User: Here is a minibinder designed against a bacterial alanine transaminase.

Target: MISPGGRLYEQREAAYEGFRAIPGISCVKPMGALYLFPKVDVKRYNIKDDQKFLLDFLTEKKVLMVQGTGFNWPAPDHFRVVFLPTVEEIKSVAQRMAEFLKEYRQ

Starting design: GPDYEAKARQLAEKAKDNEKGARQFLRIMSEIRRRIDDPNEFKAVFKKHAEKNPEVAEFYRMFFQ

Here is the predicted structure of the unmutated complex.
């Protein structure tokens, strides 16, 4: 049985699982209509400056994200994709983050 | 978006030359996104910030033009 809601749900779930598979990355499901809001273990990667982390990621992997502190999140350990890409694009972003973090230390 | 990869590549190159402007761009992006979901409204509000800050103006043009 195939329904439009079922396929979209599966694509979102796969993207969600992509981020959670990255060492030191966790995802808390967003409240309401928000998209993915991943958390990074800042001690694992020696991240002291969330904007620097995201600029390094942009520079190396060509992915634009913004820090959660710009959304009044109290800790500098969350980030978000600015413009929502497709589920496939979000999975690609997660793969790029996994590659980026293999050798990343701030 | 349709040209996301190309725009991210251009931003990455500019950020290497102007980290201060890139940080301001990221700050303004998140501040506006917090309040505004509509893309046309987002762009219009961002343009007002760019008009007041030449460093941000360069990033605005690269990303929204």
């Amino acid at each position: 049985m195939i329904s439009p809601g079922g396929r979209l749900y599966e694509q979102r779930e796969a993207a969600y699982e992509g981020f959670r598979a990255i060492p030191g990355i966790s995802c808390v499901k967003p409240m309401g209509a928000l998209y993915l809001f991943p958390k990074v273990d800042v001690k694992r990667y020696n991240i002291k400056d969330d904007q620097k982390f995201l600029l390094d990621f942009l520079t190396e992997k060509k992915v634009l994200m913004v820090q959660g502190t710009g959304f009044n999140w109290p800790a500098p350990d969350h980030f978000r994709v600015v413009f929502l890409p497709t589920v496939e694009e979000i999975k690609s972003v997660a793969q790029r983050m996994a590659e980026f973090l293999k050798e990343y230390r701030q | 978006g349709p040209d996301y990869e190309a725009k991210a590549r251009q931003l990455a190159e500019k950020a290497k030359d102007n980290e201060k402007g890139a940080r301001q761009f990221l700050r303004i992006m998140s501040e506006i996104r917090r309040r505004i979901d509509d893309p046309n409204e987002f762009k219009a509000v961002f343009k007002k910030h760019a008009e007041k800050n030449p460093e941000v103006a360069e990033f605005y043009r690269m990303f929204f033009q």

How does it sit?

Advisor: The binder's first helix lies along target Leu58, Thr59, Lys62 and Leu64. Its second runs from target Asp49 and Leu55 toward Val66 and Phe71, while its third and fourth reach target Phe83. All structures and binding effects here are model predictions, and experiments could show otherwise.

User: Binder Ala12, in the first helix, nestles against target Leu58, Thr59 and Lys62. If I introduce A12Y, does binding go down?

Advisor: Yes, predicted binding drops sharply, and no reliable complex emerges. The tyrosine ring probably cannot fit where a methyl group sat.

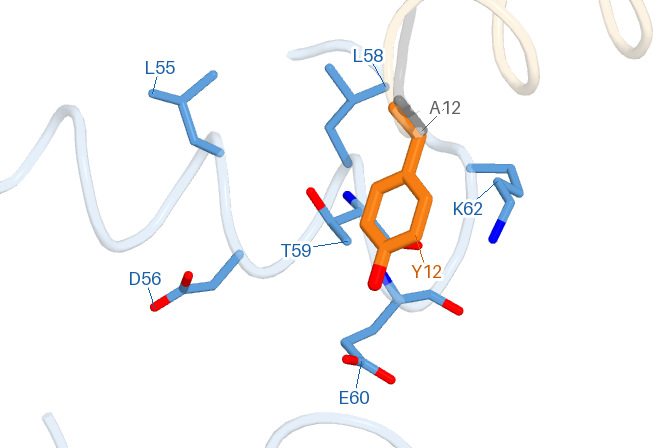
A12Y overlaid on the starting complex near target Leu58, Thr59 and Lys62, with old side chains gray, new ones orange and target residues blue. In every panel, a dashed line is a polar contact in that particular model; the text counts only contacts that most of the models share.

User: In the second helix, Leu26 touches target Leu55, and Glu31 grazes target Gly70. Would L26V with E31F strengthen the grip?

Advisor: No, the predicted grip is far weaker, with no convincing placement. Valine is shorter and less suited to helices, but either mutation could be responsible.

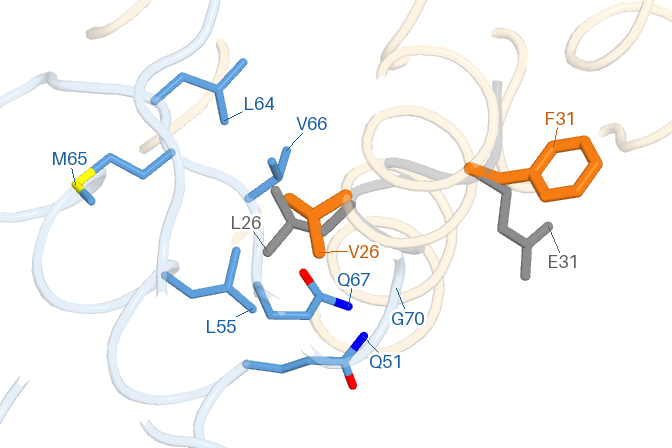
L26V and E31F with target Leu55, Val66 and Gly70.

User: Binder Arg9 rests against target Lys62, which Ala12 also touches. Assess whether R9I with A12H is likely to gain or lose affinity.

Advisor: It is likely to lose a great deal, and the binder finds no dependable position. Another ring at position 12 suggests crowding, though R9I may contribute.

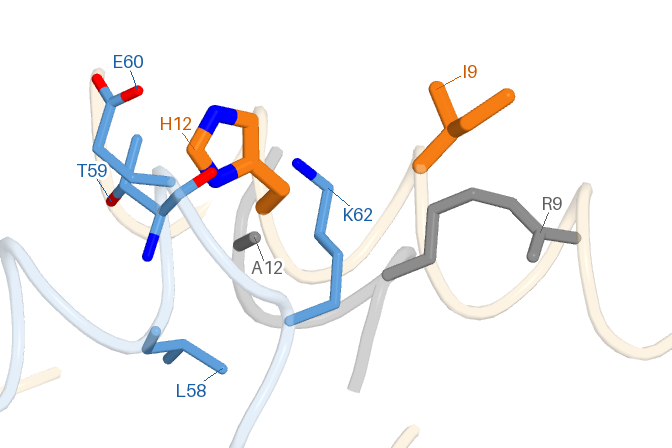
R9I and A12H overlaid on the starting complex beside target Leu58, Thr59 and Lys62.

User: Binder Leu26 meets target Leu55, and Ser30, a turn along, meets target Val66, Gly70 and Phe71. Does L26K with S30D make a better binder?

Advisor: No, a much worse one is predicted, without a trustworthy complex. Both mutations put charge against largely nonpolar surface, where shedding water is probably costly.

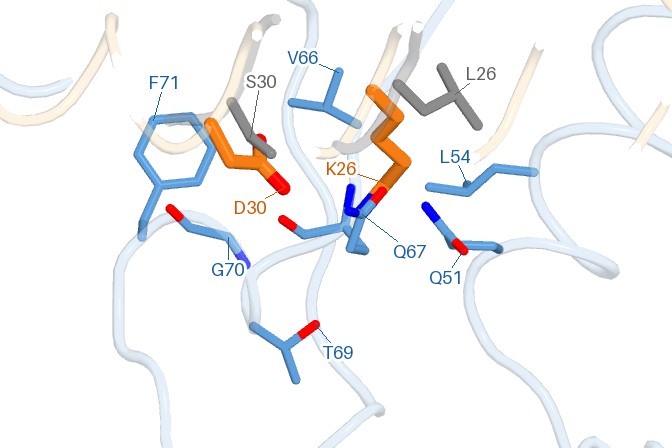
L26K and S30D overlaid on the starting complex near target Leu54, Val66 and Phe71.

User: Lys16, in the first helix, leans on target Thr59. Explain what K16P does to binding when paired with S30D, beside target Val66.

Advisor: The pair severely impairs predicted binding, leaving the placement uncertain. Proline can disrupt a helix, and aspartate appears in the previous loss too, so both are suspect.

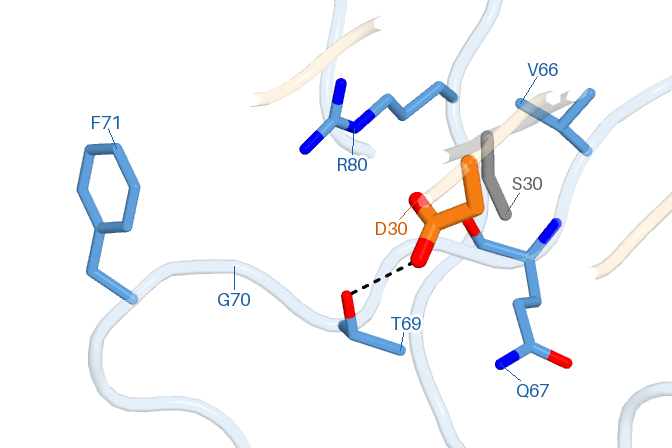
S30D with target Val66, Gln67, Gly70 and Phe71.

User: Met29, in the second helix, contacts target Val82 and Phe83. Could M29Y weaken the interaction?

Advisor: Unlikely; it is predicted to strengthen it, and this variant becomes the current lead. Tyr29 lies against target Val66 and Val82, where its broad ring plausibly covers the nonpolar surface better. That comes despite binder Tyr4 leaving target Leu64 and Ala12 leaving target Thr59.

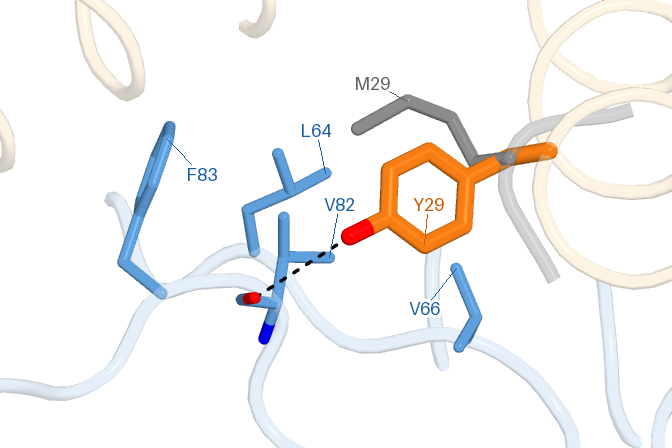
M29Y with target Val66, Val82 and Phe83.

User: Binder Glu5 forms a salt bridge with target Arg96 but sits near the like-charged target Glu89. Phe63, in the fourth helix, touches target Leu64 and Val82. If I introduce E5D and F63T, does binding go down?

Advisor: Yes, predicted binding drops. Asp5 keeps the salt bridge, while Thr63 touches target Phe83 in place of Leu64 and Val82. Lost hydrophobic coverage is a plausible cause, though the mutations are not separated.

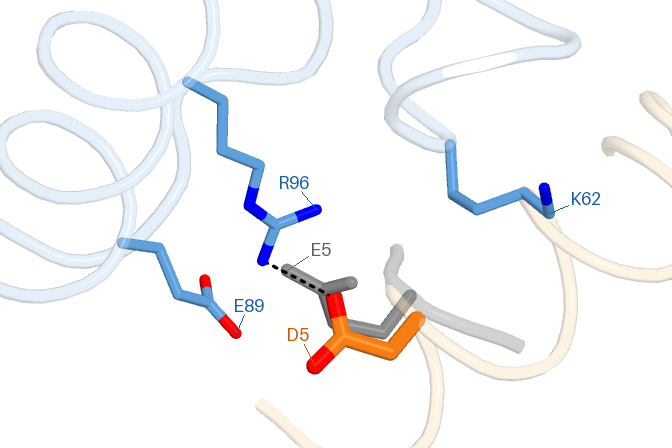
E5D with target Lys62, Glu89 and Arg96.

User: Ala8, in the first helix, touches target Lys62, and Arg33, in the second, lies against target Phe71. Would A8N with R33Q strengthen the grip?

Advisor: Yes, it strengthens predicted binding, and both join Tyr29 in the current lead. Asn8 contacts target Lys62 and Val63 and hydrogen bonds to the Leu64 backbone, a role binder Tyr4 gives up as it settles against target Pro85 and Val93. Gln33 meets target Thr69. An amide suits exposed backbone, but the gain cannot be assigned to either mutation alone.

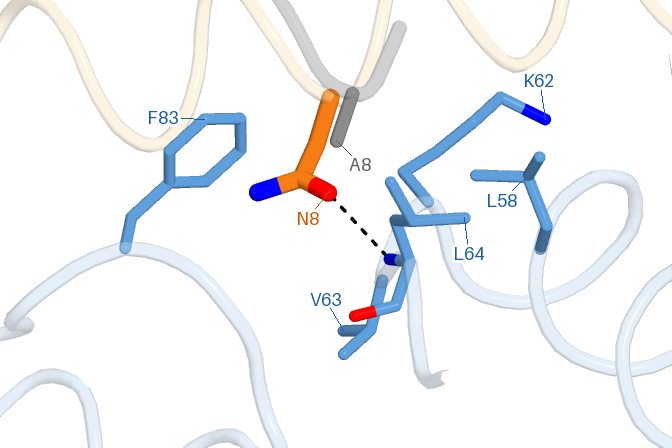
A8N with target Lys62, Val63 and Leu64.

User: Binder Glu5 still pairs with target Arg96, close to target Glu89. Assess whether E5K is likely to gain or lose affinity.

Advisor: It is likely to lose substantially. Lys5 forms a salt bridge with Glu89 instead, while binder Tyr4 loses target Val93 and Asn8 loses target Val63. Switching charge partners seems to unsettle the first helix, so one salt bridge need not substitute for another.

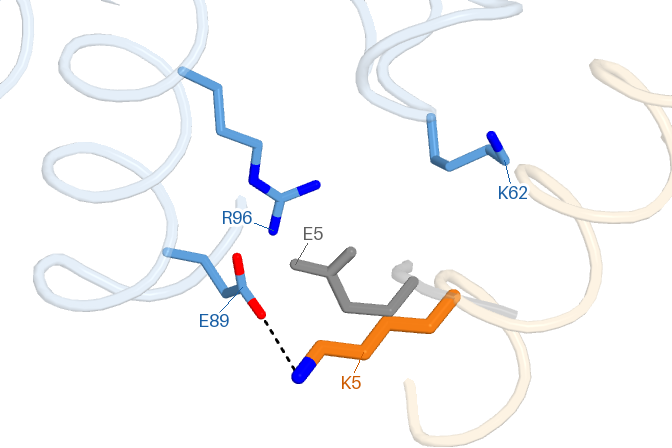
E5K with target Glu89 and Arg96.

User: The backbone of binder Gly1 hydrogen bonds to target Glu89, and Asn8 bonds to the target's Leu64 backbone. Does G1A with N8P make a better binder?

Advisor: No, it is predicted to be far worse, with no credible docking. Proline cannot donate that hydrogen bond and probably distorts the first helix, although G1A is not tested separately.

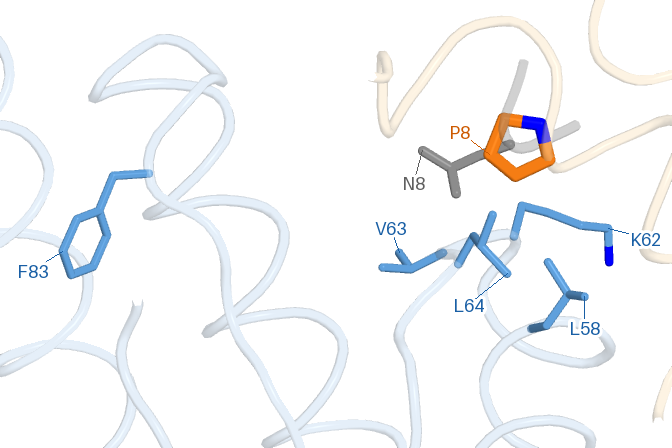
N8P with target Lys62, Val63 and Leu64.

User: Binder Tyr29 now rests on target Val66. Explain what Y29A does to binding.

Advisor: It impairs predicted binding. Ala29 only skims Val66, and binder Tyr4, Lys7 and Leu11 lose target Phe83, despite new contacts elsewhere. With tyrosine outperforming both methionine and alanine, this spot seems to reward a broad side chain.

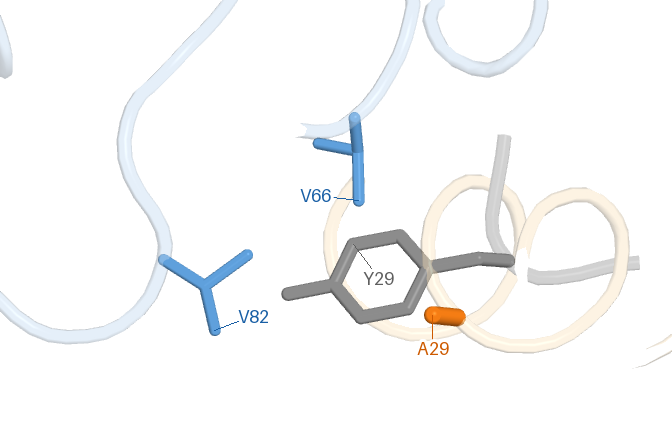
Y29A with target Val66 and Val82.

User: In the current lead, Ala12 sits against target Leu58 and Lys62. Could A12H alone weaken the interaction?

Advisor: Yes, it likely weakens it greatly, and no reliable arrangement is found. Histidine and tyrosine each do this unaccompanied, which suggests the helices approach too closely here for a ring.

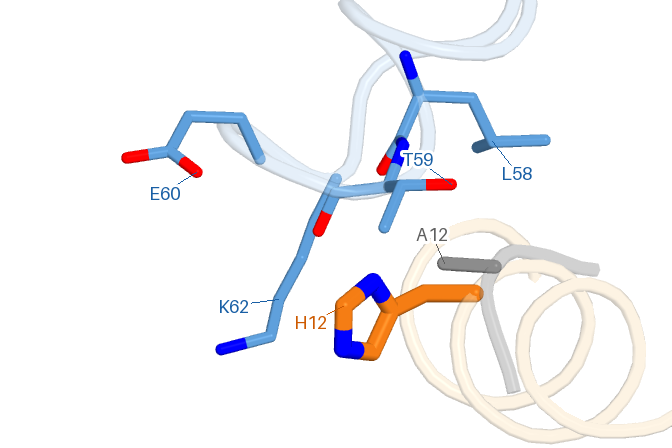
A12H overlaid on the current lead beside target Leu58, Thr59 and Lys62.

User: Binder Tyr4 touches target Val81, Phe83, Pro85, Glu89 and Val93, while Phe63 covers target Leu64, Val82 and Phe83. If I introduce Y4P and F63L, does binding go down?

Advisor: Yes, predicted binding falls steeply. Pro4 makes no lasting contact, and Leu63 just brushes Leu64. Removing both aromatic rings probably leaves this hydrophobic patch poorly covered, though each one's share is unclear.

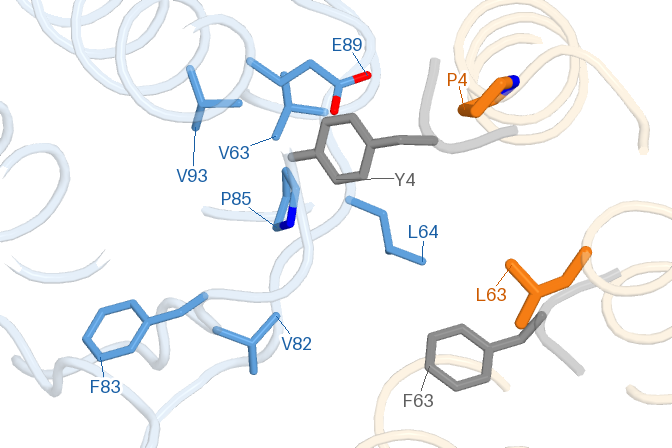
Y4P and F63L with target Leu64, Phe83, Pro85 and Val93.

User: Arg23, in the second helix, forms a salt bridge with target Asp49 and touches target Gln51, to which its backbone hydrogen bonds. Would R23Q strengthen the grip?

Advisor: No, it weakens the predicted grip considerably. Gln23 keeps the Gln51 contacts and reaches target Leu55, but the salt bridge disappears, and the first helix loses contacts with target Phe83. The charge pair probably anchors this end of the interface.

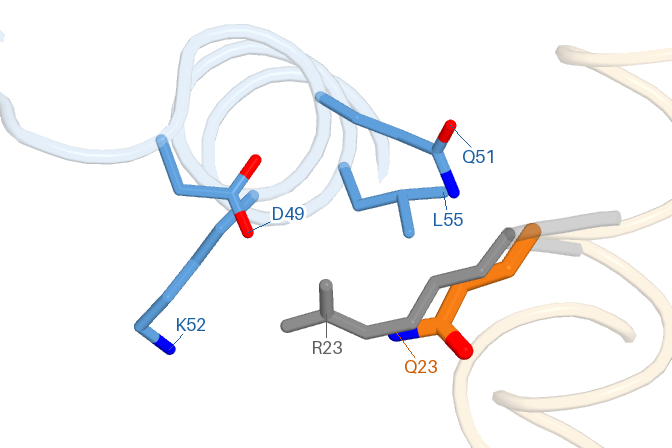
R23Q with target Asp49, Gln51 and Leu55.

User: Binder Tyr4 lies among target Phe83, Pro85 and Val93, next to Glu89. Assess whether Y4D is likely to gain or lose affinity.

Advisor: It is likely to lose heavily. Asp4 holds no stable contact, the binder shifts, and its Glu5 parts from target Arg96. A short acid seems ill suited to a nonpolar patch bordered by glutamate, and this single mutation points to Tyr4 as an anchor.

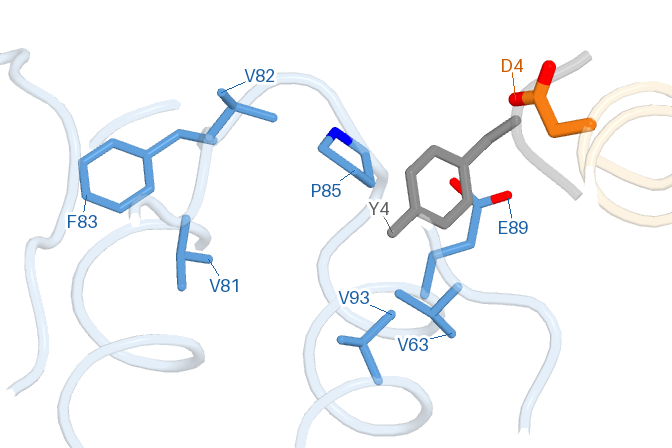
Y4D with target Phe83, Pro85, Glu89 and Val93.

User: Leu11, in the first helix, contacts target Phe83, and binder Gln33 contacts target Thr69. Does L11S with Q33Y make a better binder?

Advisor: No, a far worse one is expected, with no well-defined complex. Serine removes nonpolar bulk and tyrosine may crowd the target's loop; either could explain it.

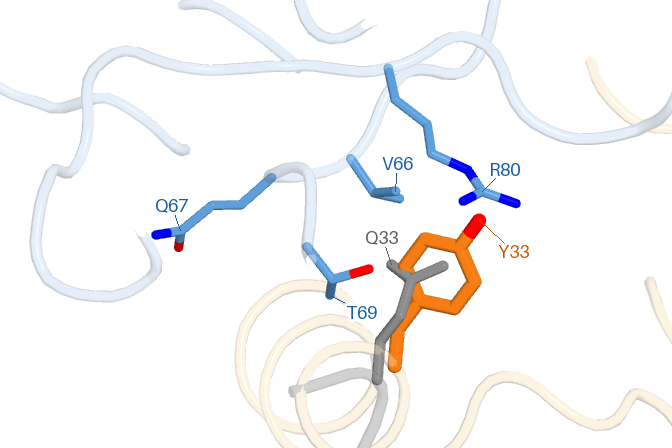
Q33Y overlaid on the current lead near target Gln67, Thr69 and Arg80.

User: In the second helix, Glu19 lightly touches target Leu55, and Ser30 now only grazes target Gln67. Explain what E19I with S30N does to binding.

Advisor: The pair enhances predicted binding and becomes the current lead. Ile19 settles against Leu55, and Asn30 hydrogen bonds to Gln67. Binder Tyr29 also gains a hydrogen bond to target Arg80, and Gln33 one to the Gln67 backbone. Isoleucine suits a leucine neighbor, and a neutral amide can both donate and accept hydrogen bonds, so either or both may help.

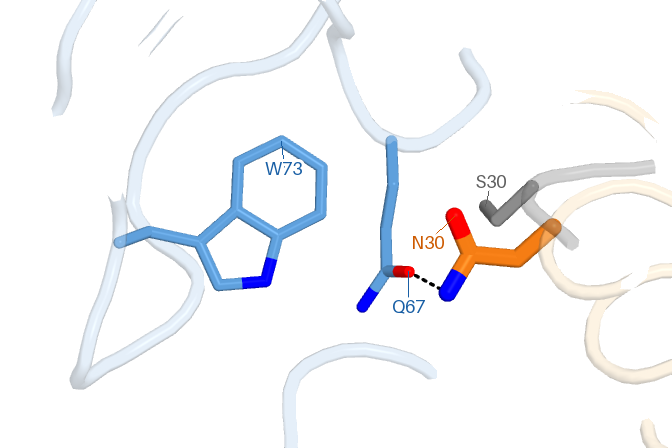
S30N with target Gln67 and Trp73.

User: Which design is best overall?

Advisor: This last lead, carrying A8N, E19I, M29Y, S30N and R33Q. It is predicted to bind far better than the start, with a confidently modelled interface.

Final design: GPDYEAKNRQLAEKAKDNIKGARQFLRIYNEIQRRIDDPNEFKAVFKKHAEKNPEVAEFYRMFFQ

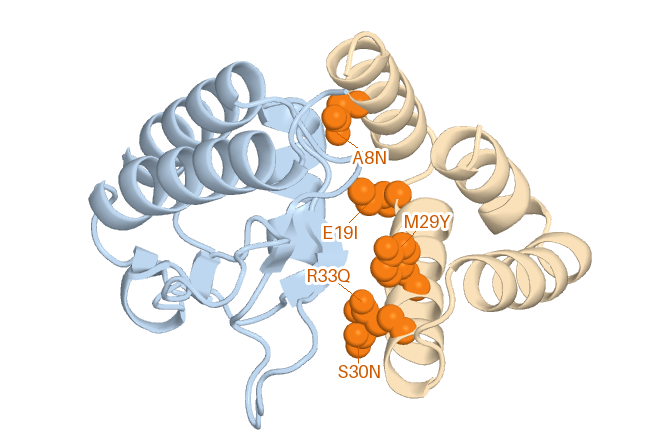
The final complex, with the target pale blue, the binder pale orange and the side chains that differ from the start as orange spheres.

User: What does this target want from a binder?

Advisor: The predictions favor hydrophobic coverage with well-placed polar partners. Single mutations give the clearest guidance on binder positions: tyrosine at 4 against target Phe83, Pro85 and Val93, tyrosine at 29 over target Val66, and small alanine at 12 beside target Leu58 and Lys62. They also favor an acid at 5 facing target Arg96 and arginine at 23 facing target Asp49.

Combined mutations suggest, less firmly, nonpolar side chains at 19 and 26 around target Leu55, and at 11 and 63 around target Phe83. Neutral amides appear to suit position 8, by the target's Leu64 backbone, and positions 30 and 33, by target Gln67.

The predictions argue against rings at 12, stripping the ring from 4 or 29, reversing the charge at 5 and neutralizing 23. More tentatively, they disfavor charges at 26 and 30 and prolines in the first helix.